Nanobody variants against ribonuclease VapC

The target is ribonuclease VapC from Nitrosomonas: MTQYLLDTCILIDYFRGNKQAAQFLENLEEPPFLSALTVAELYAGVRNGKERTLLDNLVRLFPVIPLNDEMAVKGGLYRRQYGKSHGVGIVDTLLAATAEQKNLILATCNVKHFPMIENVHCPY

The starting nanobody, with both chains numbered sequentially, is: QVQLQESGGGLVQAGGSLRLSCVASGRTLDRNIMVWFRQAPGKERKFVAAILGKFTSAAESVKGRFTISRDNAKNTVHLQMNSLKPEDTAVYYCHSEMIRDLDDYWGKGTQVTVSS

Structure prediction before any mutation:
């Protein structure tokens, strides 16, 4: 029943072998969602062919949510409202807007970056 | 070192079913991404299905017809292939990827031939 949207940091930890990240993901009842932005961030950090192959397989396993106009508008307005006061960048606010529109819990290591939404979970 | 061995391929008529198995020897692979790929003659290797724990994914061309599953006790991954079509004809490869150390392993492949 609980469905998550994963922030990039959780996947980076998982990708690097963090046991707590692995335990969190392995205990989920439903596959977590990724934002297309998270996918873009992960591919931007790829360093070699083995990392590329691992990432391709991970992206195939988790459903990816594309960015739509409503998310863009809301994310932009969140950036305007919270950008200076909380140091929140546009990727964070778009992720928040995505989680909100899809009624997902945002799983992240950076709870302080998401004052605009209530349903945020730091899993470790 | 991990070694992967595929089995279960063969010749089958269109509409038929096959069940492929991939047995891992060496270390257990319960936290690995296990993937089936296929390669038709002269073509690039293409994704078929993947499994990580209980999460699965399948290529659009096989969705609803192929099901990937895992038996951790036997260190084995299966691909149940139903409603086979001639375009499914290929060598099917099992692939394992160790997330923690980024090592990957490939099996030698098993031939699936679907006749019309």
């Amino acid at each position: 029943m609980t469905q998550y949207l994963l922030d990039t940091c959780i996947l980076i930890d998982y990708f690097r072998g963090n046991k707590q990240a692995a335990q969190f993901l392995e205990n989920l009842e439903e596959p977590p969602f990724l934002s297309a932005l998270t996918v873009a961030e992960l591919y931007a950090g790829v360093r070699n062919g083995k990392e590329r192959t691992l990432l391709d397989n991970l992206v195939r396993l988790f459903p990816v949510i594309p960015l739509n106009d409503e998310m863009a508008v809301k994310g932009g307005l969140y950036r305007r409202q919270y950008g200076k006061s909380h140091g929140v960048g546009i990727v964070d606010t778009l992720l928040a807007a995505t989680a909100e529109q899809k009624n997902l819990i945002l799983a992240t290591c950076n709870v302080k970056h998401f004052p605009m939404i209530e349903n945020v979970h730091c899993p470790y | 070192q991990v070694q992967l061995q595929e089995s279960g391929g063969g010749l089958v008529q269109a509409g038929g079913s096959l069940r492929l198995s991939c047995v891992a020897s060496g270390r257990t692979l319960d936290r690995n991404i296990m993937v089936w790929f296929r390669q038709a003659p002269g073509k690039e290797r293409k994704f078929v299905a993947a499994i990580l724990g209980k999460f699965t994914s399948a290529a659009e061309s096989v969705k609803g017809r192929f099901t990937i599953s895992r038996d951790n006790a036997k260190n084995t991954v299966h691909l149940q292939m139903n409603s086979l079509k001639p375009e499914d004809t290929a060598v099917y490869y099992c692939h394992s990827e160790m997330i923690r150390d980024l090592d990957d392993y490939w099996g030698k492949g098993t031939q699936v031939t679907v006749s019309s």

All structures and effects of sequence changes are inferred from computer predictions, not measured.

The first variant is E97D+D101V, in the binder's CDR3. E97 touches target T53 and L54 and hydrogen-bonds to N57, while D101 has no consistent partner. The pair ranks better and becomes the baseline. D97 keeps the N57 bond and adds one to the backbone of target L54, so the shorter acid may suit this helix. V101 remains unengaged.

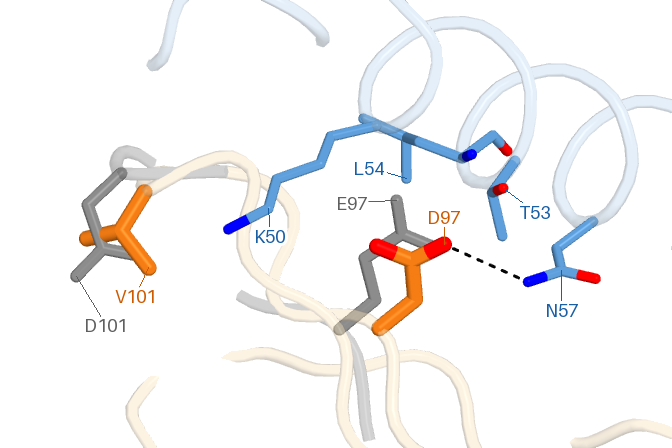
E97D+D101V near target K50, T53, L54 and N57, with old side chains gray, new ones orange and target residues blue. Here and below, any dashes link polar atoms that lie close in one sampled model; the text counts only contacts that most of the models share.

Next comes F55N+R100Y. Binder F55, in CDR2, rests against target E30, P31 and F62, and R100 grazes G17 and K19. Predicted affinity decreases sharply. The model cannot place this binder reliably, but a small amide is plausibly a poor substitute for a ring against proline and phenylalanine.

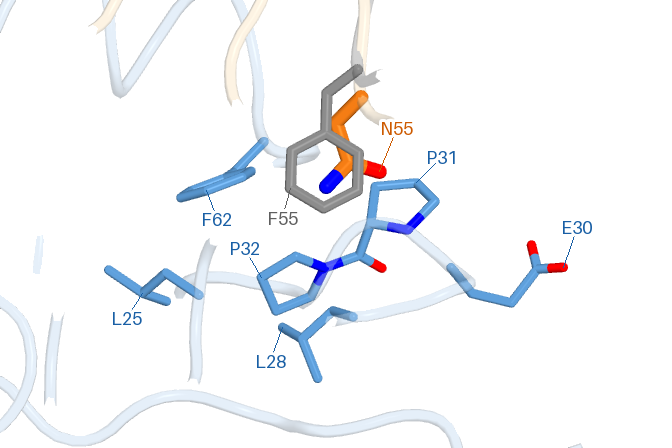
F55N beside target L25, L28, P31 and F62.

V35A+F55V+S57P+I99E changes that ring again. Binder V35 touches target N57, binder S57 bonds to the backbone of target R60, and I99 lies against target Y14 and L54. The variant ranks worse, with an uncertain binding mode. Any swap could contribute: two shrink nonpolar side chains, proline cannot donate a hydrogen bond, and glutamate brings charge to a greasy surface.

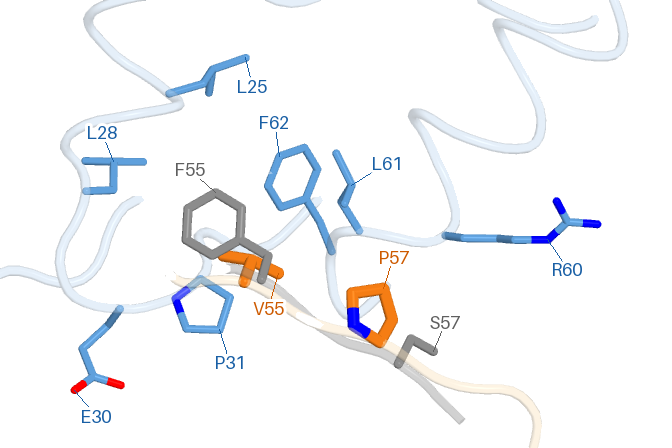
F55V+S57P near target P31, R60, L61 and F62.

V35T+F55Q puts polar groups where the binder meets target N57 and the P31/F62 patch. This is predicted to be harmful. No dependable structure emerges, though loss of the ring is again a suspect.

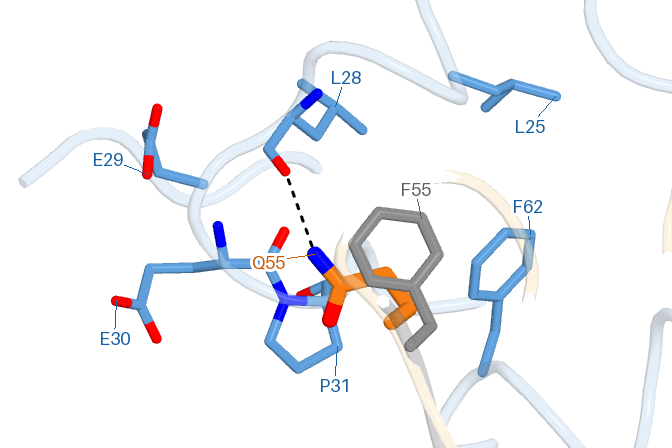
F55Q beside target L25, L28, P31 and F62.

F55W alone enlarges the ring facing target E30, P31 and F62. Predicted affinity increases, and the swap joins the baseline. Tryptophan keeps those partners, reaches target L25, L28 and P32, and hydrogen-bonds to the L28 backbone. Its broader face probably covers this largely nonpolar patch more fully.

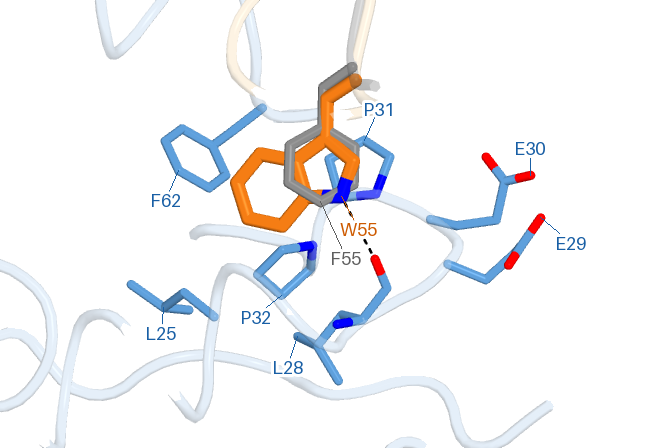
F55W among target L25, L28, P31, P32 and F62.

In R100F+D104E, both original CDR3 residues are peripheral, brushing target G17 and T53 respectively. The pair ranks worse. F100 settles against G17, E104 still only skims T53, and binder L102 loses target L54. The new ring apparently finds little to bury itself in.

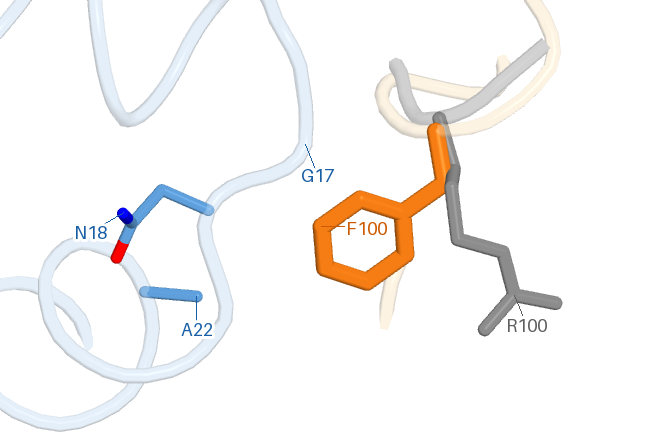
R100F near target G17, N18 and A22.

L52G+W55I trims two CDR2 residues: L52, against target Y14 and L61, and the tryptophan spanning the P31/F62 patch. The result ranks far worse and cannot be positioned with confidence. Removing so much nonpolar surface probably undermines the loop's hold.

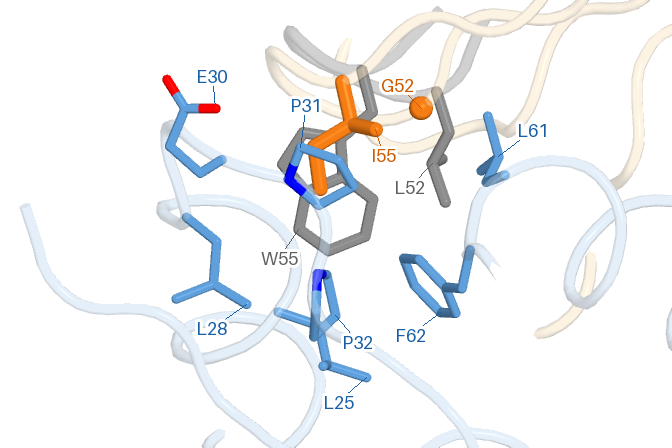
W55I+L52G near target L28, P31, L61 and F62.

W55M+D103W replaces the same tryptophan along with binder D103, which forms a salt bridge with target K50. Predicted affinity falls steeply, and the complex is too uncertain to read. Losing the ring, the charge pair or both could explain it.

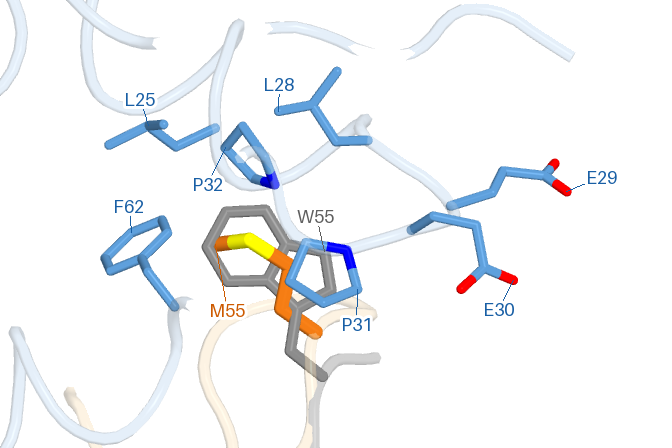
W55M beside target L25, L28, P31 and F62.

G53I+I99P+R100F+D104E revisits an earlier pair with two additions. Binder G53 has no regular partner, I99 touches target Y14, F15 and L54, and R100 and D104 graze G17 and T53. This variant ranks far better and is the new baseline.

F100 now sits in a hydrophobic pocket of target L11, I12, F15, L42 and L58. Binder P99 meets F15 and L58, I53 covers Y14, L25 and E26, and E104 forms a salt bridge with K50. Since R100F+D104E was unfavorable without them, G53I, I99P or both make the difference. Proline may shape CDR3 so that the ring can enter the pocket.

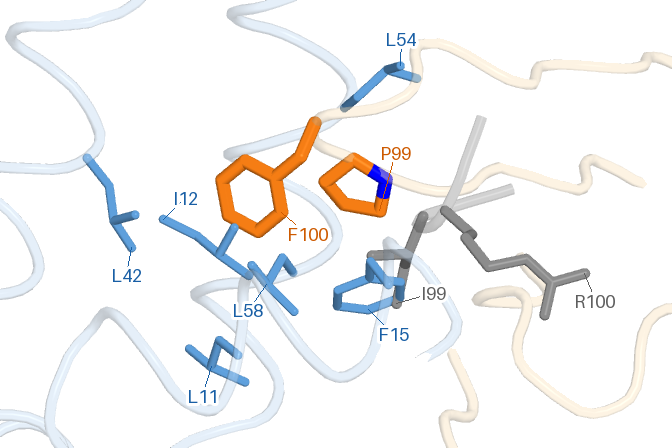
R100F+I99P with target L11, I12, F15, L42 and L58, the old binder superimposed on the new pose.

L52Y+I53W+T56V+F100Y alters that pocket residue and CDR2, where L52 touches target Y14, F15 and L61, I53 touches Y14, L25 and E26, and T56 skims L61. It is predicted to be very harmful. Y100 lies outside the pocket, by target G17, perhaps because burying its hydroxyl is costly. Binder Y52 and W53 gain hydrogen bonds to target E26, but lose F15 and the Y14/L25 surface respectively.

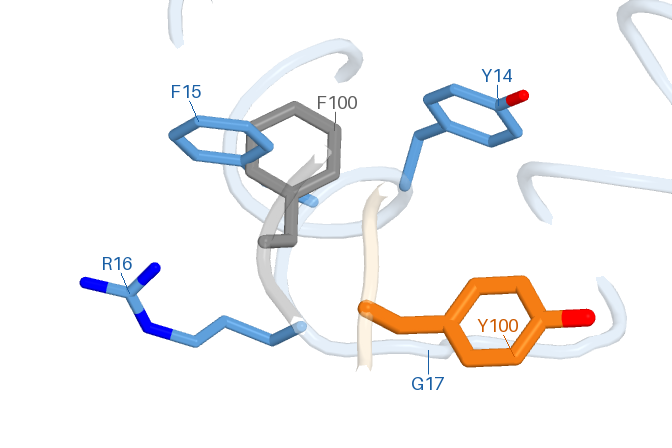
F100Y near target Y14, F15, R16 and G17, the old binder superimposed on the new pose.

In I51L+T56N+S57N+D97E, binder I51 and T56 only brush target L61, S57 bonds to the R60 backbone, and D97 bonds to target N57. The ranking hardly moves, so the baseline stays. Both hydrogen bonds survive, which may explain the tolerance, although binder E104 loses its salt bridge.

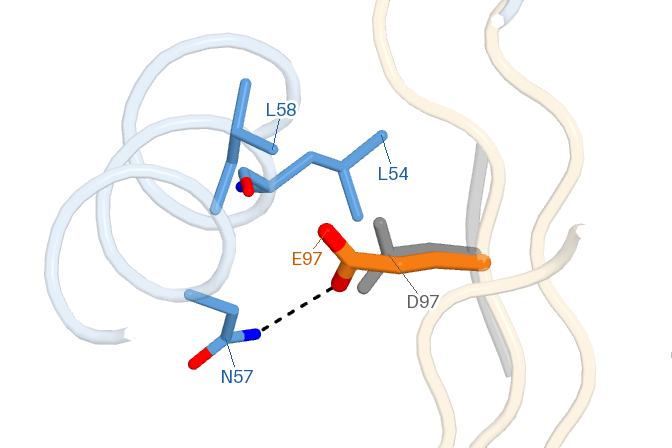
D97E beside target L54, N57 and L58.

A58Y changes a CDR2 residue with no lasting target contact. It is predicted to be harmless but is not kept. Tyrosine finds no partner either, so its bulk seems to go unused.

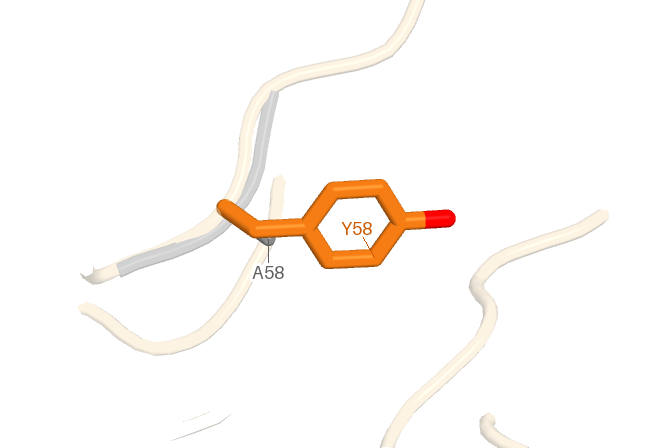
A58Y, with no target residue close enough to draw.

D30Y+A50G+F100L+L102I spans all three binder loops. D30 grazes target Y14, A50 touches L61, F100 fills the pocket and L102 meets E51. Predicted affinity decreases. L100 retains target I12 and F15 but loses L11, L42 and L58, while G50 scarcely reaches L61. Poorer hydrophobic filling is a likely cause, though no swap is isolated.

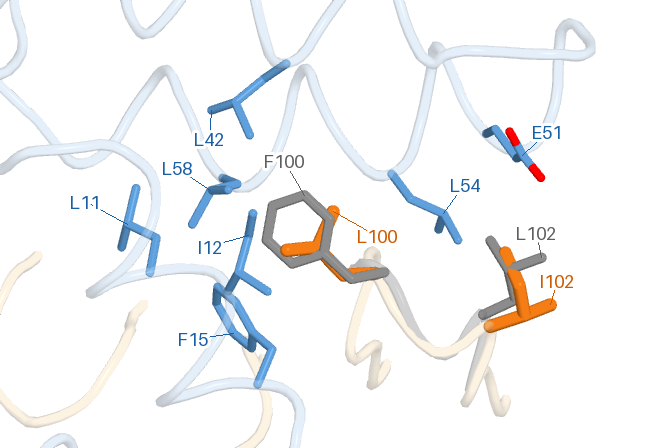
F100L+L102I near target I12, F15, L42, E51 and L58.

A58Y+M98R combines the idle CDR2 position with binder M98, which leans on target F15. It ranks level with the baseline, which is retained. R98 keeps that contact and bonds to the F15 backbone, without evident benefit.

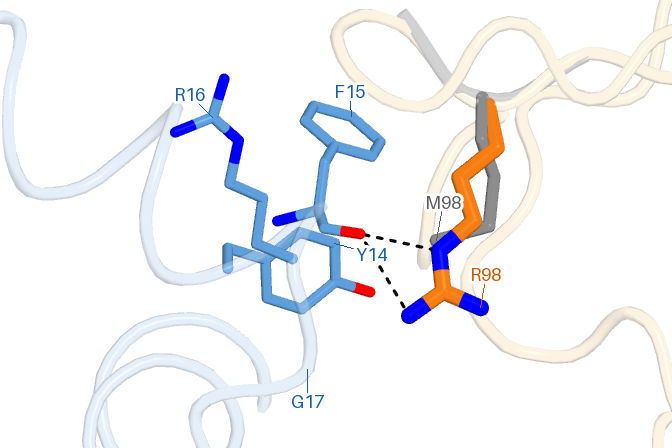
M98R beside target Y14, F15, R16 and G17.

D30S removes a CDR1 charge that just brushes target Y14. Predicted affinity is essentially unchanged, and the swap is set aside. Serine makes the same glancing contact, suggesting the charge matters little.

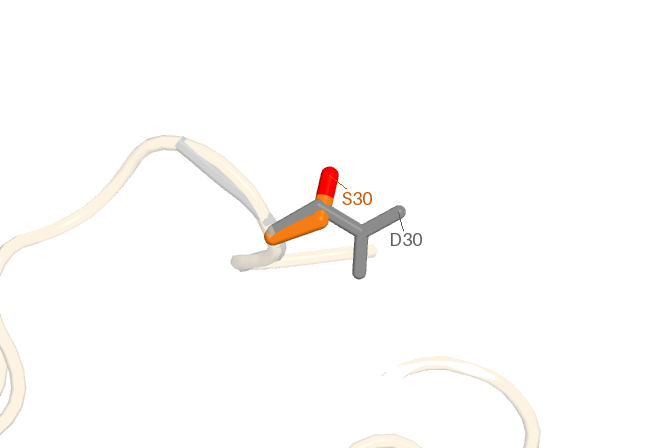
D30S, with no target residue near enough to show.

I33V+P99G shrinks two binder residues that share target F15 and L58, with I33 also touching N57 and L61. The pair ranks much worse. V33 loses L58, and G99 only skims its neighbors. Thinner packing and a more flexible CDR3 may both contribute.

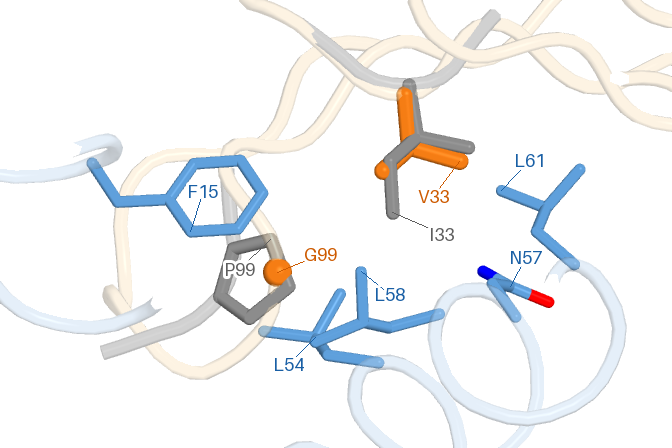
I33V+P99G near target F15, L54, N57, L58 and L61.

D30S+K54G changes the residue grazing target Y14 and binder K54, which rests against target E29. The pair is predicted to be harmless and is not adopted. G54 gives up E29, apparently a dispensable contact.

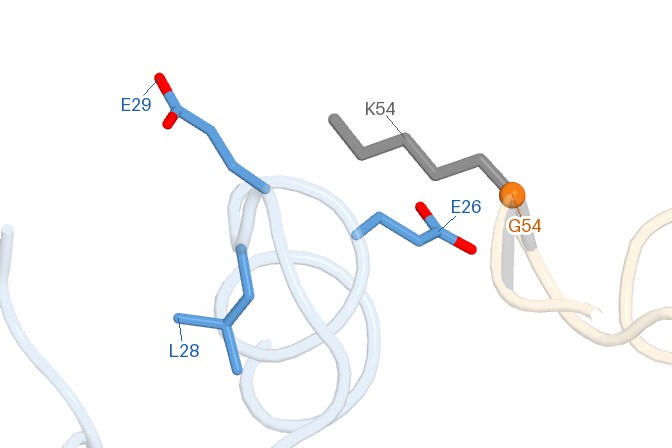
K54G near target E26, L28 and E29.

I51L+L52F+I53L+P99L keeps every position nonpolar. Binder I51 skims target L61, L52 and I53 share Y14, and P99 touches F15 and L58. Predicted affinity drops substantially. F52 adds target L58 and F62, but L53 loses Y14, L99 shifts toward E51 and L54, and F100 loses L42. Shape seems to matter beyond hydrophobicity, possibly including proline's constraint on the loop.

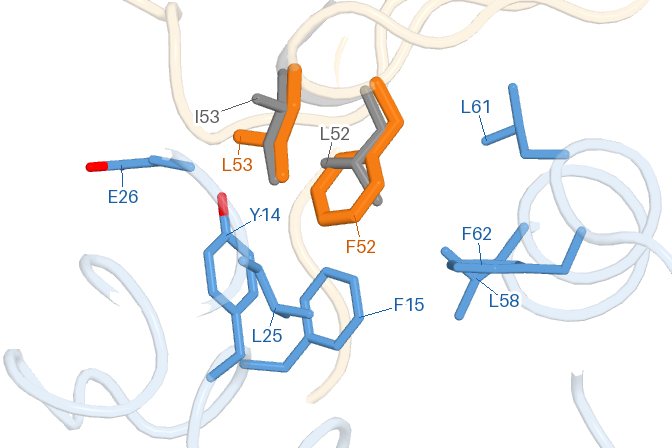
L52F+I53L among target Y14, F15, L25, L58, L61 and F62.

K54G alone removes the lysine beside target E29. It ranks about the same, leaving the baseline in place. Glycine has no stable contact, which supports the idea that this side chain contributes little.

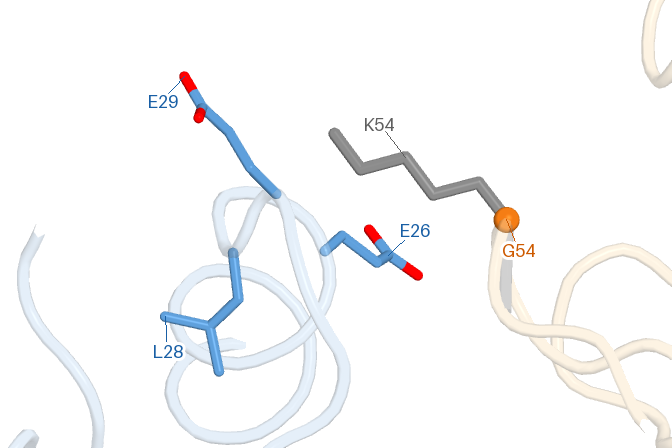
K54G alongside target E26, L28 and E29.

The best design carries G53I+F55W+E97D+I99P+R100F+D101V+D104E and ranks far better than the start, with a confidently modelled interface: QVQLQESGGGLVQAGGSLRLSCVASGRTLDRNIMVWFRQAPGKERKFVAAILIKWTSAAESVKGRFTISRDNAKNTVHLQMNSLKPEDTAVYYCHSDMPFVLDEYWGKGTQVTVSS

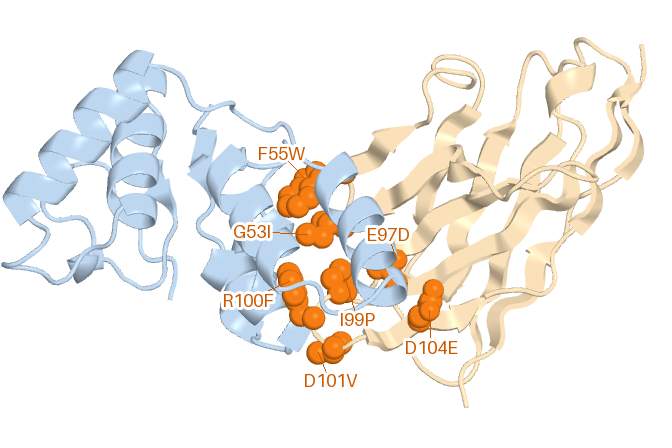
The final complex, with the target pale blue, the binder pale orange and side chains that differ from the start as orange spheres.

The predictions favor a binder that covers this target's nonpolar surfaces with closely fitting side chains. Position 55 prefers a large aromatic, best tryptophan, against target L25, L28, P31, P32 and F62. Position 100 favors phenylalanine in the pocket of target L11, I12, F15, L42 and L58, a placement seen only alongside binder P99 and I53. Binder I33, L52 and I53 extend the hydrophobic cover across target Y14, F15, L25, L58 and L61.

Around this core, the models favor an acid at binder 97 bonding to target N57, and a residue at binder 57 that bonds to the R60 backbone. Binder E104 pairs with target K50, though that bridge appears optional, and binder positions 30, 54 and 58 tolerate the swaps tried.

The predictions disfavor nonaromatic residues at binder 55, tyrosine or leucine at 100, replacing P99, and shrinking or reshaping 33, 52 and 53. These warnings all come from combined swaps, so the cost of each alone remains uncertain.